# Redesigning a minibinder for a phosphate transport regulator

The target is a phosphate transport regulator from Bacillales.

Target sequence: MIFNRSKDSVFYHTLVEAASNIVEAMQLFRQNVETLQHKEDYAEKLKDLENKGDEFTHILIRELNSTFVTPMDREDIKELAIKLDDILDGVEACASRFVYYNVEKTTPYLMQFAELLEKVAEHLQEAFIALQKREFPTIQNLVVEINLVENQADRLMRQSVGSLFEEQKDPVELIKMKELYEKLEGVTDSAEDLADVLESVVMKYA

Starting minibinder: QELSREEFFEIARKIFEKLSLEELRELYIEIYRAYKRLKRSGHDDGSGEDEDIIEILFEILVILLDLIEEKEEE

Here is the predicted structure of the unmutated complex.
């Protein structure tokens, strides 16, 4: 049986484009934290990607006002749009803070967070491509993988914050880096929340 | 009693319908900025109330954009 997907393609395509934008953002974030020597330039690039994400949000909002029946529950589309934007906003906020906190030295923890963020973004992109293709078992496997990455990020956050309390002598620097590590784990938490919405969507249509 | 969310949004739509196209565009931008600001500030607060407000603001954006496009086609 062949489904007519011409009217549905804007929603799915836009979701895939938003996820691809997040992958690009995580690649830029990883490049930034390798040295932090170009943090102002990377913050500007990540702000540009956040603005591009705003365009995708506006497209989804417009399509929710369409006279045609939506391809999935209206509430699910809203939740996916909101959670996709949370991830992008979170990583942009971290890059912005490198600049106005004047974080000059990278740490091994920042690199480890960047690796986890890139991995989770790639899993999300694959999940939205699979959603567009209606490959539901693939989405369910990717949800498991995203949950595992979030568990790793949570452990990394506890390790990195614990290290600060043991080794950092400057309480101002401790506060800055603690906030940054917590926010980076928060981005993976947002990705897990998005994965939960995807799993709920799969349960409704499978 | 309390208004349902549907009744609330119906009232909001009626209020917004009286605005000019320029006023609707300005309001959309301001609501979108508030929506983004709330999402950024709510990350570590741990409050479920922010999630409810975020959803309300998103629905207001949907209403505003619909009205903007209606007036652009007039």
């Amino acid at each position: 049986m062949i489904f007519n997907r011409s009217k549905d393609s804007v929603f799915y395509h836009t979701l895939v484009e938003a996820a691809s934008n997040i992958v690009e953002a995580m690649q830029l974030f990883r490049q930034n934290v390798e040295t932090l020597q170009h943090k102002e330039d990377y913050a500007e690039k990540l702000k540009d990607l956040e603005n591009k994400g705003d365009e995708f949000t506006h497209i989804l909002i417009r399509e929710l006002n369409s006279t045609f029946v939506t391809p999935m529950d209206r509430e699910d589309i809203k939740e996916l749009a909101i959670k996709l934007d949370d991830i992008l906003d979170g990583v942009e906020a971290c890059a912005s803070r490198f600049v106005y906190y004047n974080v000059e030295k990278t740490t091994p923890y920042l690199m480890q967070f960047a690796e986890l963020l890139e991995k989770v973004a790639e899993h999300l992109q694959e999940a939205f491509i699979a959603l567009q293709k209606r490959e539901f078992p693939t989405i369910q496997n990717l949800v498991v993988e995203i949950n595992l990455v979030e568990n790793q990020a949570d452990r990394l956050m506890r390790q990195s914050v614990g290290s600060l309390f043991e080794e950092q002598k400057d309480p101002v620097e401790l506060i800055k880096m603690k906030e940054l590590y917590e926010k980076l784990e928060g981005v993976t938490d947002s990705a897990e929340d998005l994965a939960d919405v995807l799993e709920s969507v799969v349960m409704k249509y499978a | 009693q309390e208004l349902s969310r549907e009744e609330f949004f119906e009232i909001a739509r009626k209020i917004f319908e009286k605005l000019s196209l320029e006023e609707l565009r300005e309001l959309y931008i301001e609501i979108y900025r508030a929506y983004k600001r709330l999402k950024r500030s709510g990350h570590d607060d741990g409050s479920g109330e922010d999630e409810d407000i975020i959803e309300i603001l998103f629905e207001i954006l949907v209403i505003l954009l619909d009205l903007i496009e209606e007036k652009e086609e007039e």

Every structure and every verdict on binding here comes from computation, not measurement.

1. The first design changes the binder's Tyr32 to Phe and Glu69 to Tyr, and is predicted to bind more weakly. Without its hydroxyl, residue 32 loses a hydrogen bond to target Asp54, and its contact with Thr57 goes too. Tyr69 trades a salt bridge to target Arg62 for a hydrogen bond. The starting sequence remains the current lead.

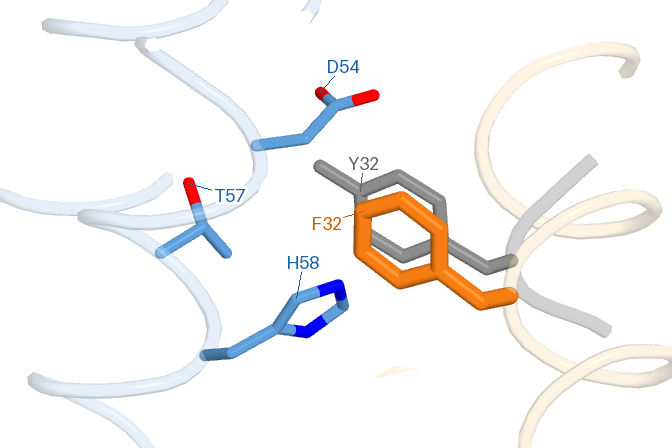
Tyr32 to Phe beside target Asp54, Thr57 and His58, with the old side chain gray, the new one orange and target residues blue. Throughout, dashed lines are the polar contacts of just the one model drawn; a bond that most other predictions lack is treated as absent in the text.

2. Changing Phe58 to Val and Glu59 to Val is predicted to be very damaging. In the lead, Phe58 lies against target Ile61, Lys78, Ala81 and Ile82, while Glu59 pairs with target Arg74 and Lys78. Valine has neither the ring's reach nor the acid's charge, a likely explanation, though the new complex cannot be modelled reliably.

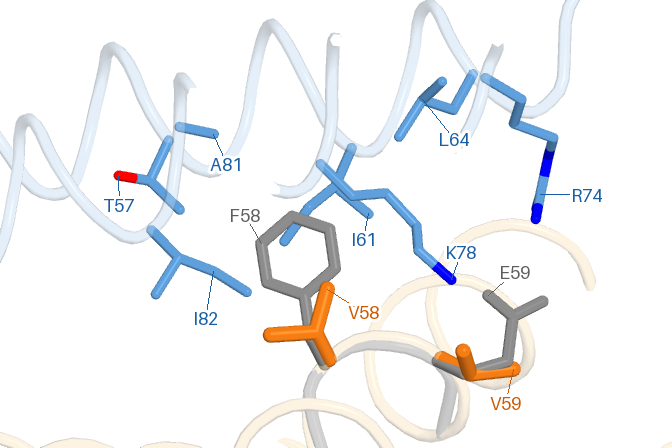
Phe58 to Val and Glu59 to Val, overlaid on the earlier pose near target Ile61, Arg74, Lys78 and Ile82.

3. With Arg40 to Asp and Phe58 to Met, the design is predicted to bind far more weakly. Arg40 had formed salt bridges with target Glu50 and Glu92, which an aspartate would probably repel. Flexible methionine may also fill the space at 58 less well than a ring. The binder's placement is uncertain.

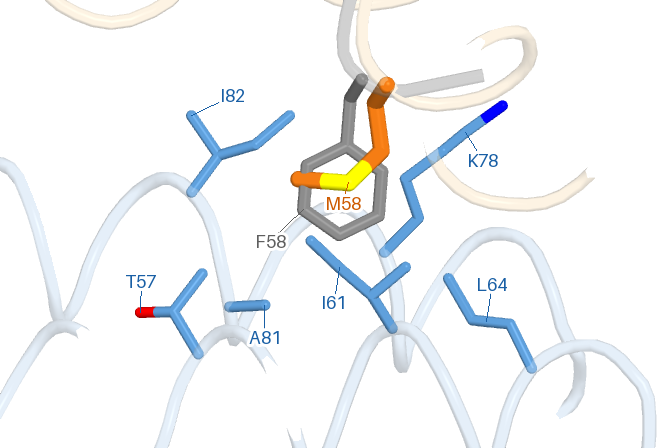
Phe58 to Met among target Ile61, Lys78, Ala81 and Ile82.

4. Arg40 to Met and Leu61 to Gln are together predicted to be damaging. The first removes the charge facing target Glu50 and Glu92, and the second puts a polar amide where leucine met target Ile61. Either could matter, and there is no dependable structure to consult.

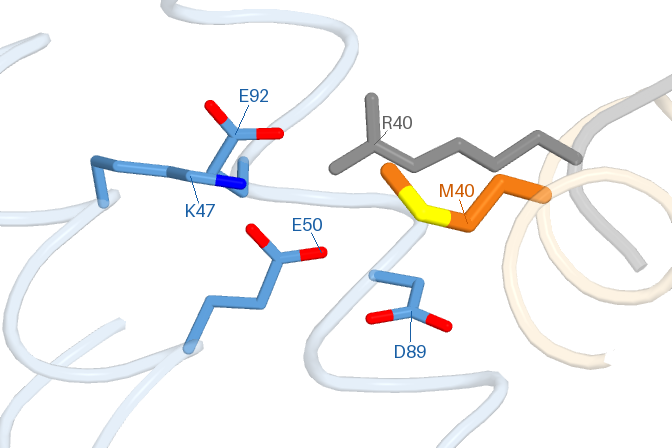
Arg40 to Met, overlaid on the earlier pose near target Lys47, Glu50 and Glu92.

5. Next come Tyr28 to Phe and Lys36 to Glu, giving a design predicted to bind much more weakly. Phenylalanine cannot make Tyr28's hydrogen bond to target His58. Lys36 had paired with the target's Glu50, Asp54, Asp85 and Asp89, a cluster that should be hostile to glutamate. The new contacts are unresolved.

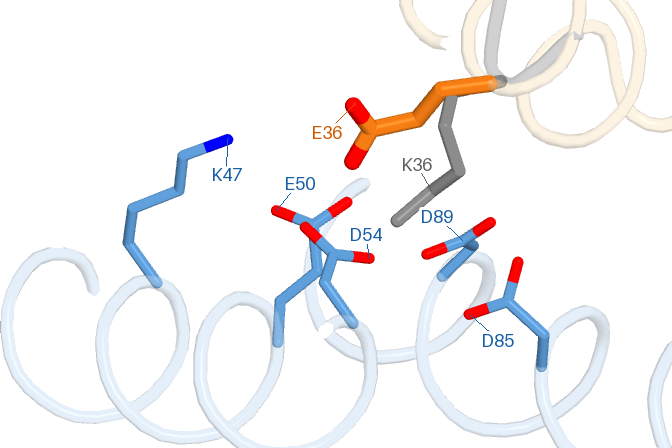
Lys36 to Glu, overlaid on the earlier pose amid target Glu50, Asp54, Asp85 and Asp89.

6. Pairing Tyr35 to Arg with Lys39 to Glu is predicted to be severely damaging. In the lead, Tyr35 rests on target Ile82, while Lys39 hydrogen-bonds to that residue's backbone and pairs with target Asp85 and Asp86. No clear binding mode emerges, plausibly because a charge now faces a hydrophobic residue and an acid faces acids.

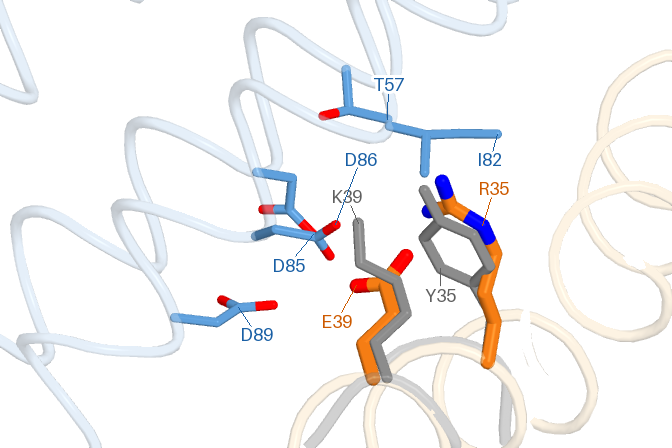
Tyr35 to Arg and Lys39 to Glu, overlaid on the earlier pose near target Ile82, Asp85 and Asp86.

7. A design with Lys39 to Glu and Glu59 to Asp is predicted to bind more weakly. The charge opposite target Asp85 and Asp86 is again reversed, and the shorter acid at 59 may struggle to reach target Arg74 and Lys78. The model is too uncertain to confirm either effect.

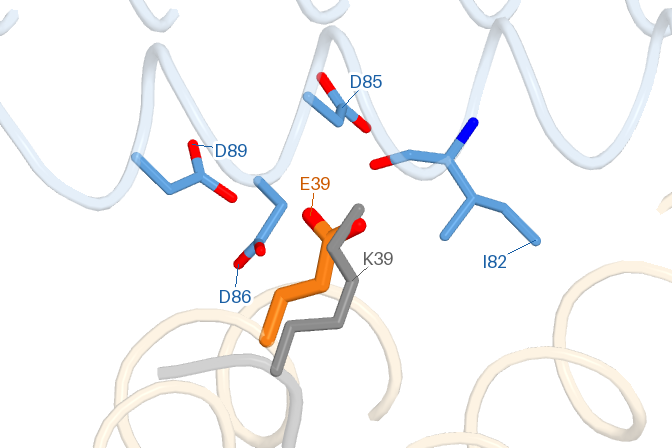
Lys39 to Glu beside target Ile82, Asp85 and Asp86.

8. On its own, Tyr28 to Phe is predicted to be very damaging. Only a hydroxyl is removed, yet the binder can no longer be placed with confidence. This suggests that the hydrogen bond to target His58 is an anchor, and it means design 5 says little about Lys36 by itself.

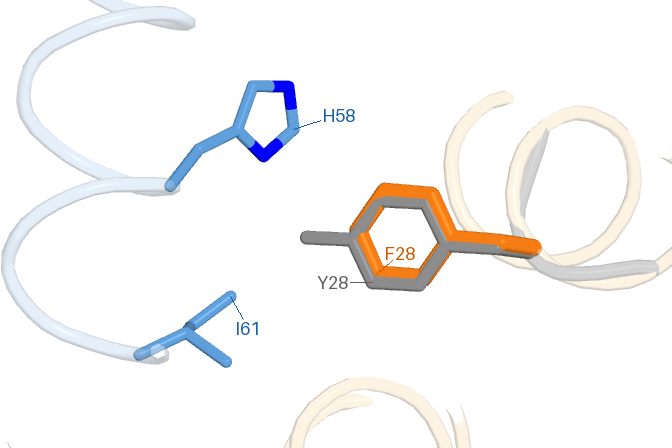
Tyr28 to Phe, overlaid on the earlier pose beside target His58 and Ile61.

9. Changing His43 to Tyr and Leu61 to Pro yields a design predicted to bind more weakly. Neither side chain at 43 holds a lasting contact. Proline only grazes target Ile61 and may distort the binder's third helix. Nearby, binder Phe58 exchanges its contact with target Ala81 for one with Thr57.

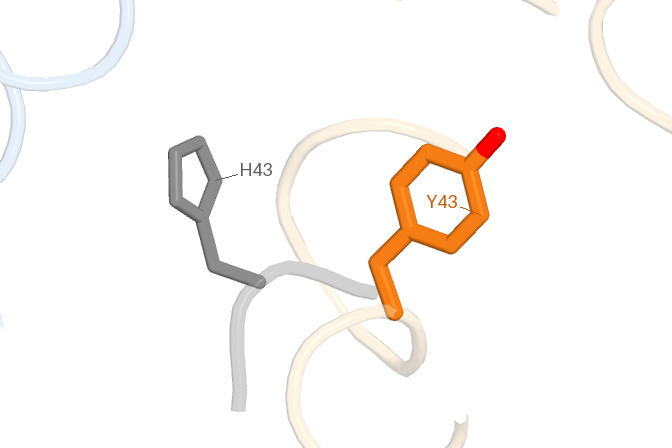
His43 to Tyr, with the old binder overlaid on the new pose and no target residue near enough to draw.

10. The single replacement Leu65 to Ala is predicted to be advantageous. Leucine had pressed against target Ile61 and Arg62, whereas alanine just brushes Ile61 and Asn65. Binder Glu69 also loses its salt bridge to target Arg62, so the contacts do not explain the gain. This design becomes the current lead.

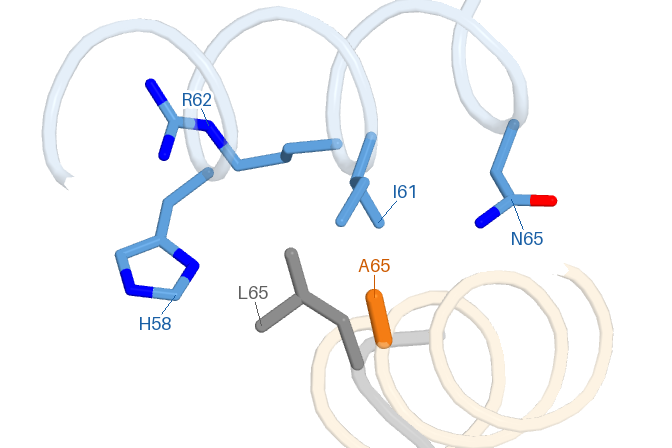
Leu65 to Ala near target Ile61, Arg62 and Asn65.

11. Adding Glu55 to Leu and Phe58 to Trp is predicted to be highly damaging. Leu55 now leans on target Lys78, and Trp58 keeps the old ring's partners while adding target Thr57. Binder Glu59, however, loses its salt bridge to target Arg74. The extra bulk may fit poorly despite touching more of the target.

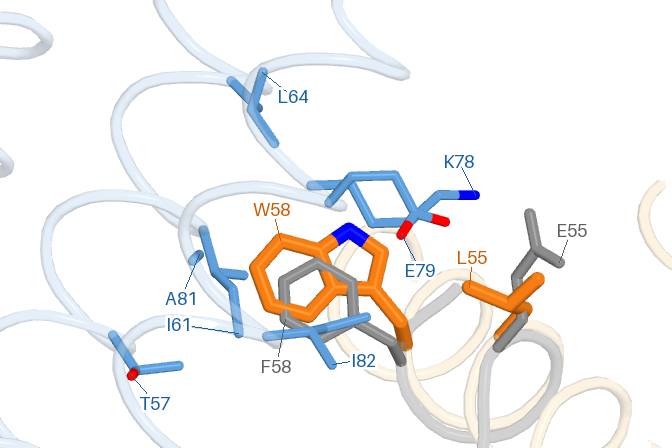
Glu55 to Leu and Phe58 to Trp near target Thr57, Ile61, Lys78 and Ile82.

12. With Tyr32 to Phe and Glu55 to Arg, the design is predicted to bind more tightly. Glu55 had hardly engaged the target, but arginine forms a salt bridge with target Glu79, despite the target's Lys83 nearby. That pairing may outweigh the hydrogen bond lost at 32, where the ring still covers target Asp54 and His58. The two effects are not separated, and both replacements join the current lead.

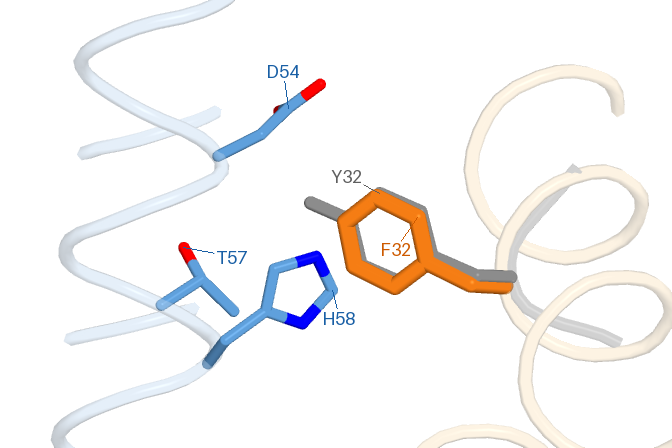
Tyr32 to Phe against target Asp54, Thr57 and His58.

13. Ile29 to Lys together with Glu69 to Tyr is predicted to be advantageous. Residue 29 has no stable target contact before or after. Glu69 had only skimmed target Arg62 and Ser66, while tyrosine finds an aromatic partner in the target's loop residue Phe68. Binder Val62 shifts from target Ile61 to Leu64 and loses a backbone hydrogen bond to Asn65. Both replacements are kept, so the current lead now includes the pair from design 1, suggesting that context matters.

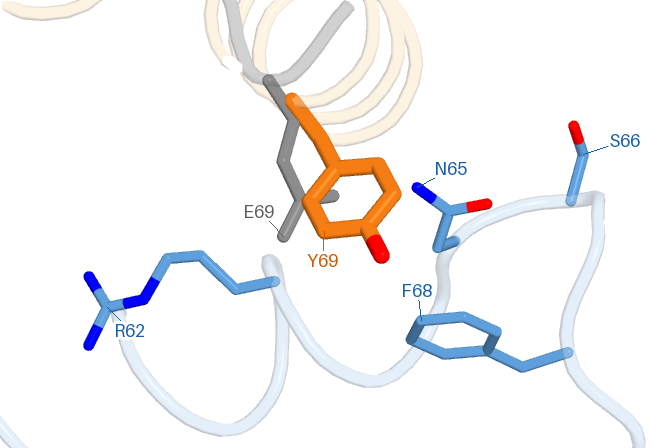
Glu69 to Tyr near target Arg62, Asn65, Ser66 and Phe68.

14. Changing Lys39 to Met and Arg55 to Asp gives a design predicted to bind more weakly. Methionine touches target Ile82 but cannot replace lysine's hydrogen bond or its salt bridges to Asp85 and Asp86. Asp55 loses the pairing with target Glu79. The binder sits differently, perhaps because both positive charges are gone.

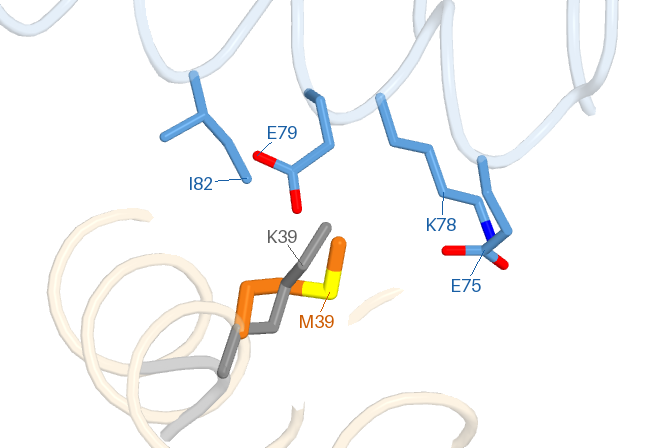
Lys39 to Met, with the old binder overlaid on the new pose near target Lys78, Glu79 and Ile82.

15. Glu22 to Gln and His43 to Lys are predicted to be tolerated, leaving binding about the same. Residue 22 has no regular partner on the target. Lys43 swaps histidine's glancing contacts with target Asp86 and Lys183 for a hydrogen bond to Ser190, without evident benefit. Neither replacement is carried forward.

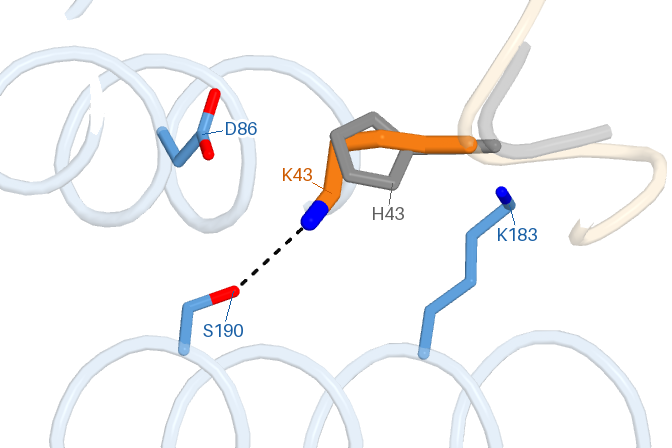
His43 to Lys near target Asp86, Lys183 and Ser190.

16. Tested alone, Lys39 to Glu is predicted to be severely damaging. The salt bridges to target Asp85 and Asp86 vanish, as does the hydrogen bond to the backbone of Ile82, and the binder adopts another pose. This acidic patch appears to need a positive partner, in keeping with every earlier replacement at 39.

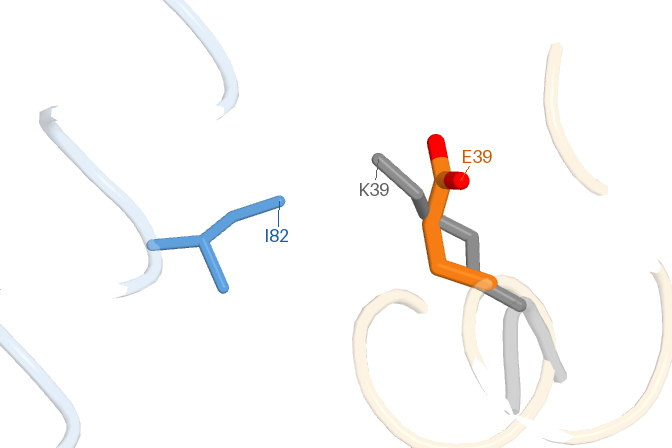
Lys39 to Glu, with the old binder overlaid on the new pose beside target Ile82.

17. A design carrying Tyr28 to Gln and Val62 to Asn is predicted to bind far more weakly. Glutamine can hydrogen-bond but lacks the ring that lay against target His58 and Ile61. Asparagine brings a polar group to valine's contact with target Leu64. Lost packing is a reasonable guess, as no trustworthy pose is found.

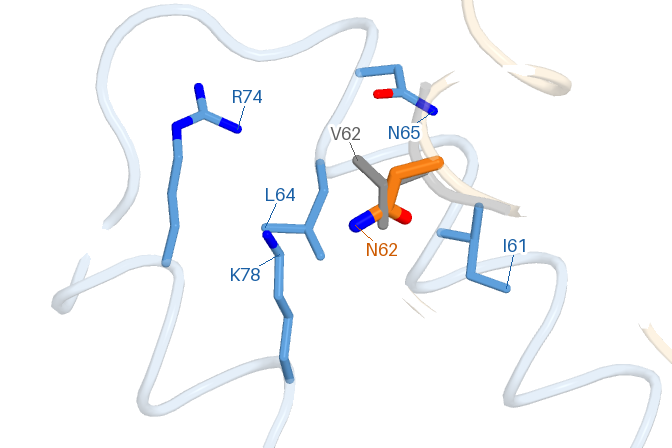
Val62 to Asn near target Ile61, Leu64 and Asn65.

18. Glu59 to Asp with Leu61 to Val is predicted to be very damaging. Asp59 still pairs with target Lys78 but sits near the like charge of Glu75, and Val61 scarcely reaches target Ile61. Packing rearranges elsewhere: some contacts form, but binder Tyr28 leaves target Ile61 and binder Ile54 leaves target Ile82. Side-chain length seems to matter even when the chemistry is conserved.

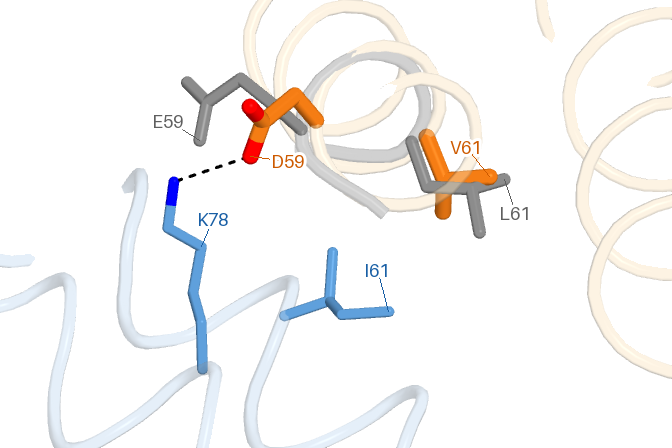
Glu59 to Asp and Leu61 to Val beside target Ile61 and Lys78.

The best overall is design 13, which is predicted to bind far more tightly than the start and has a confidently modelled interface. It carries Ile29 to Lys, Tyr32 to Phe, Glu55 to Arg, Leu65 to Ala and Glu69 to Tyr.

Final sequence: QELSREEFFEIARKIFEKLSLEELRELYKEIFRAYKRLKRSGHDDGSGEDEDIIRILFEILVILADLIYEKEEE

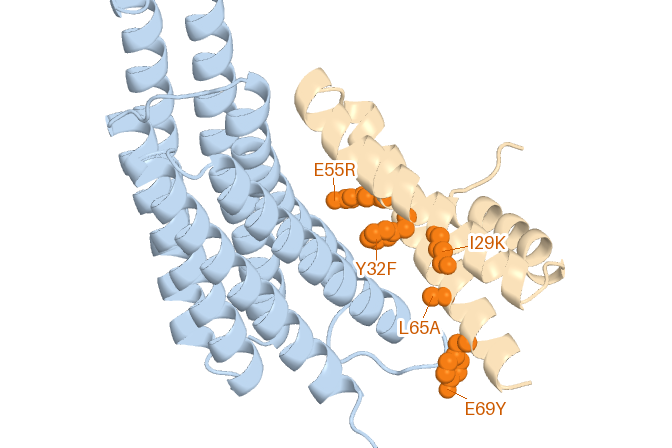
The final complex, with the target pale blue, the binder pale orange and side chains that differ from the start as orange spheres.

Against this target, the predictions favor positive side chains facing its acids. The clearest case is binder Lys39, opposite target Asp85 and Asp86. Lys36 in the neighboring acidic cluster and Arg55 beside target Glu79 fit the pattern, though neither position is changed alone. Binder Glu59 supplies the opposite charge for target Lys78.

They also favor Tyr28, with its hydroxyl, at target His58, and hydrophobic cover for target Ile61, Leu64 and Ile82 from the binder's Tyr35, Ile54, Phe58, Leu61 and Val62. Alanine is preferred to leucine at binder position 65, while Phe32 and Tyr69 appear to depend on their surroundings. The main things to avoid are an acid at 39 and the loss of tyrosine at 28. Paired replacements also argue against resizing Phe58, shortening Glu59, or making Leu61 polar, smaller or a proline.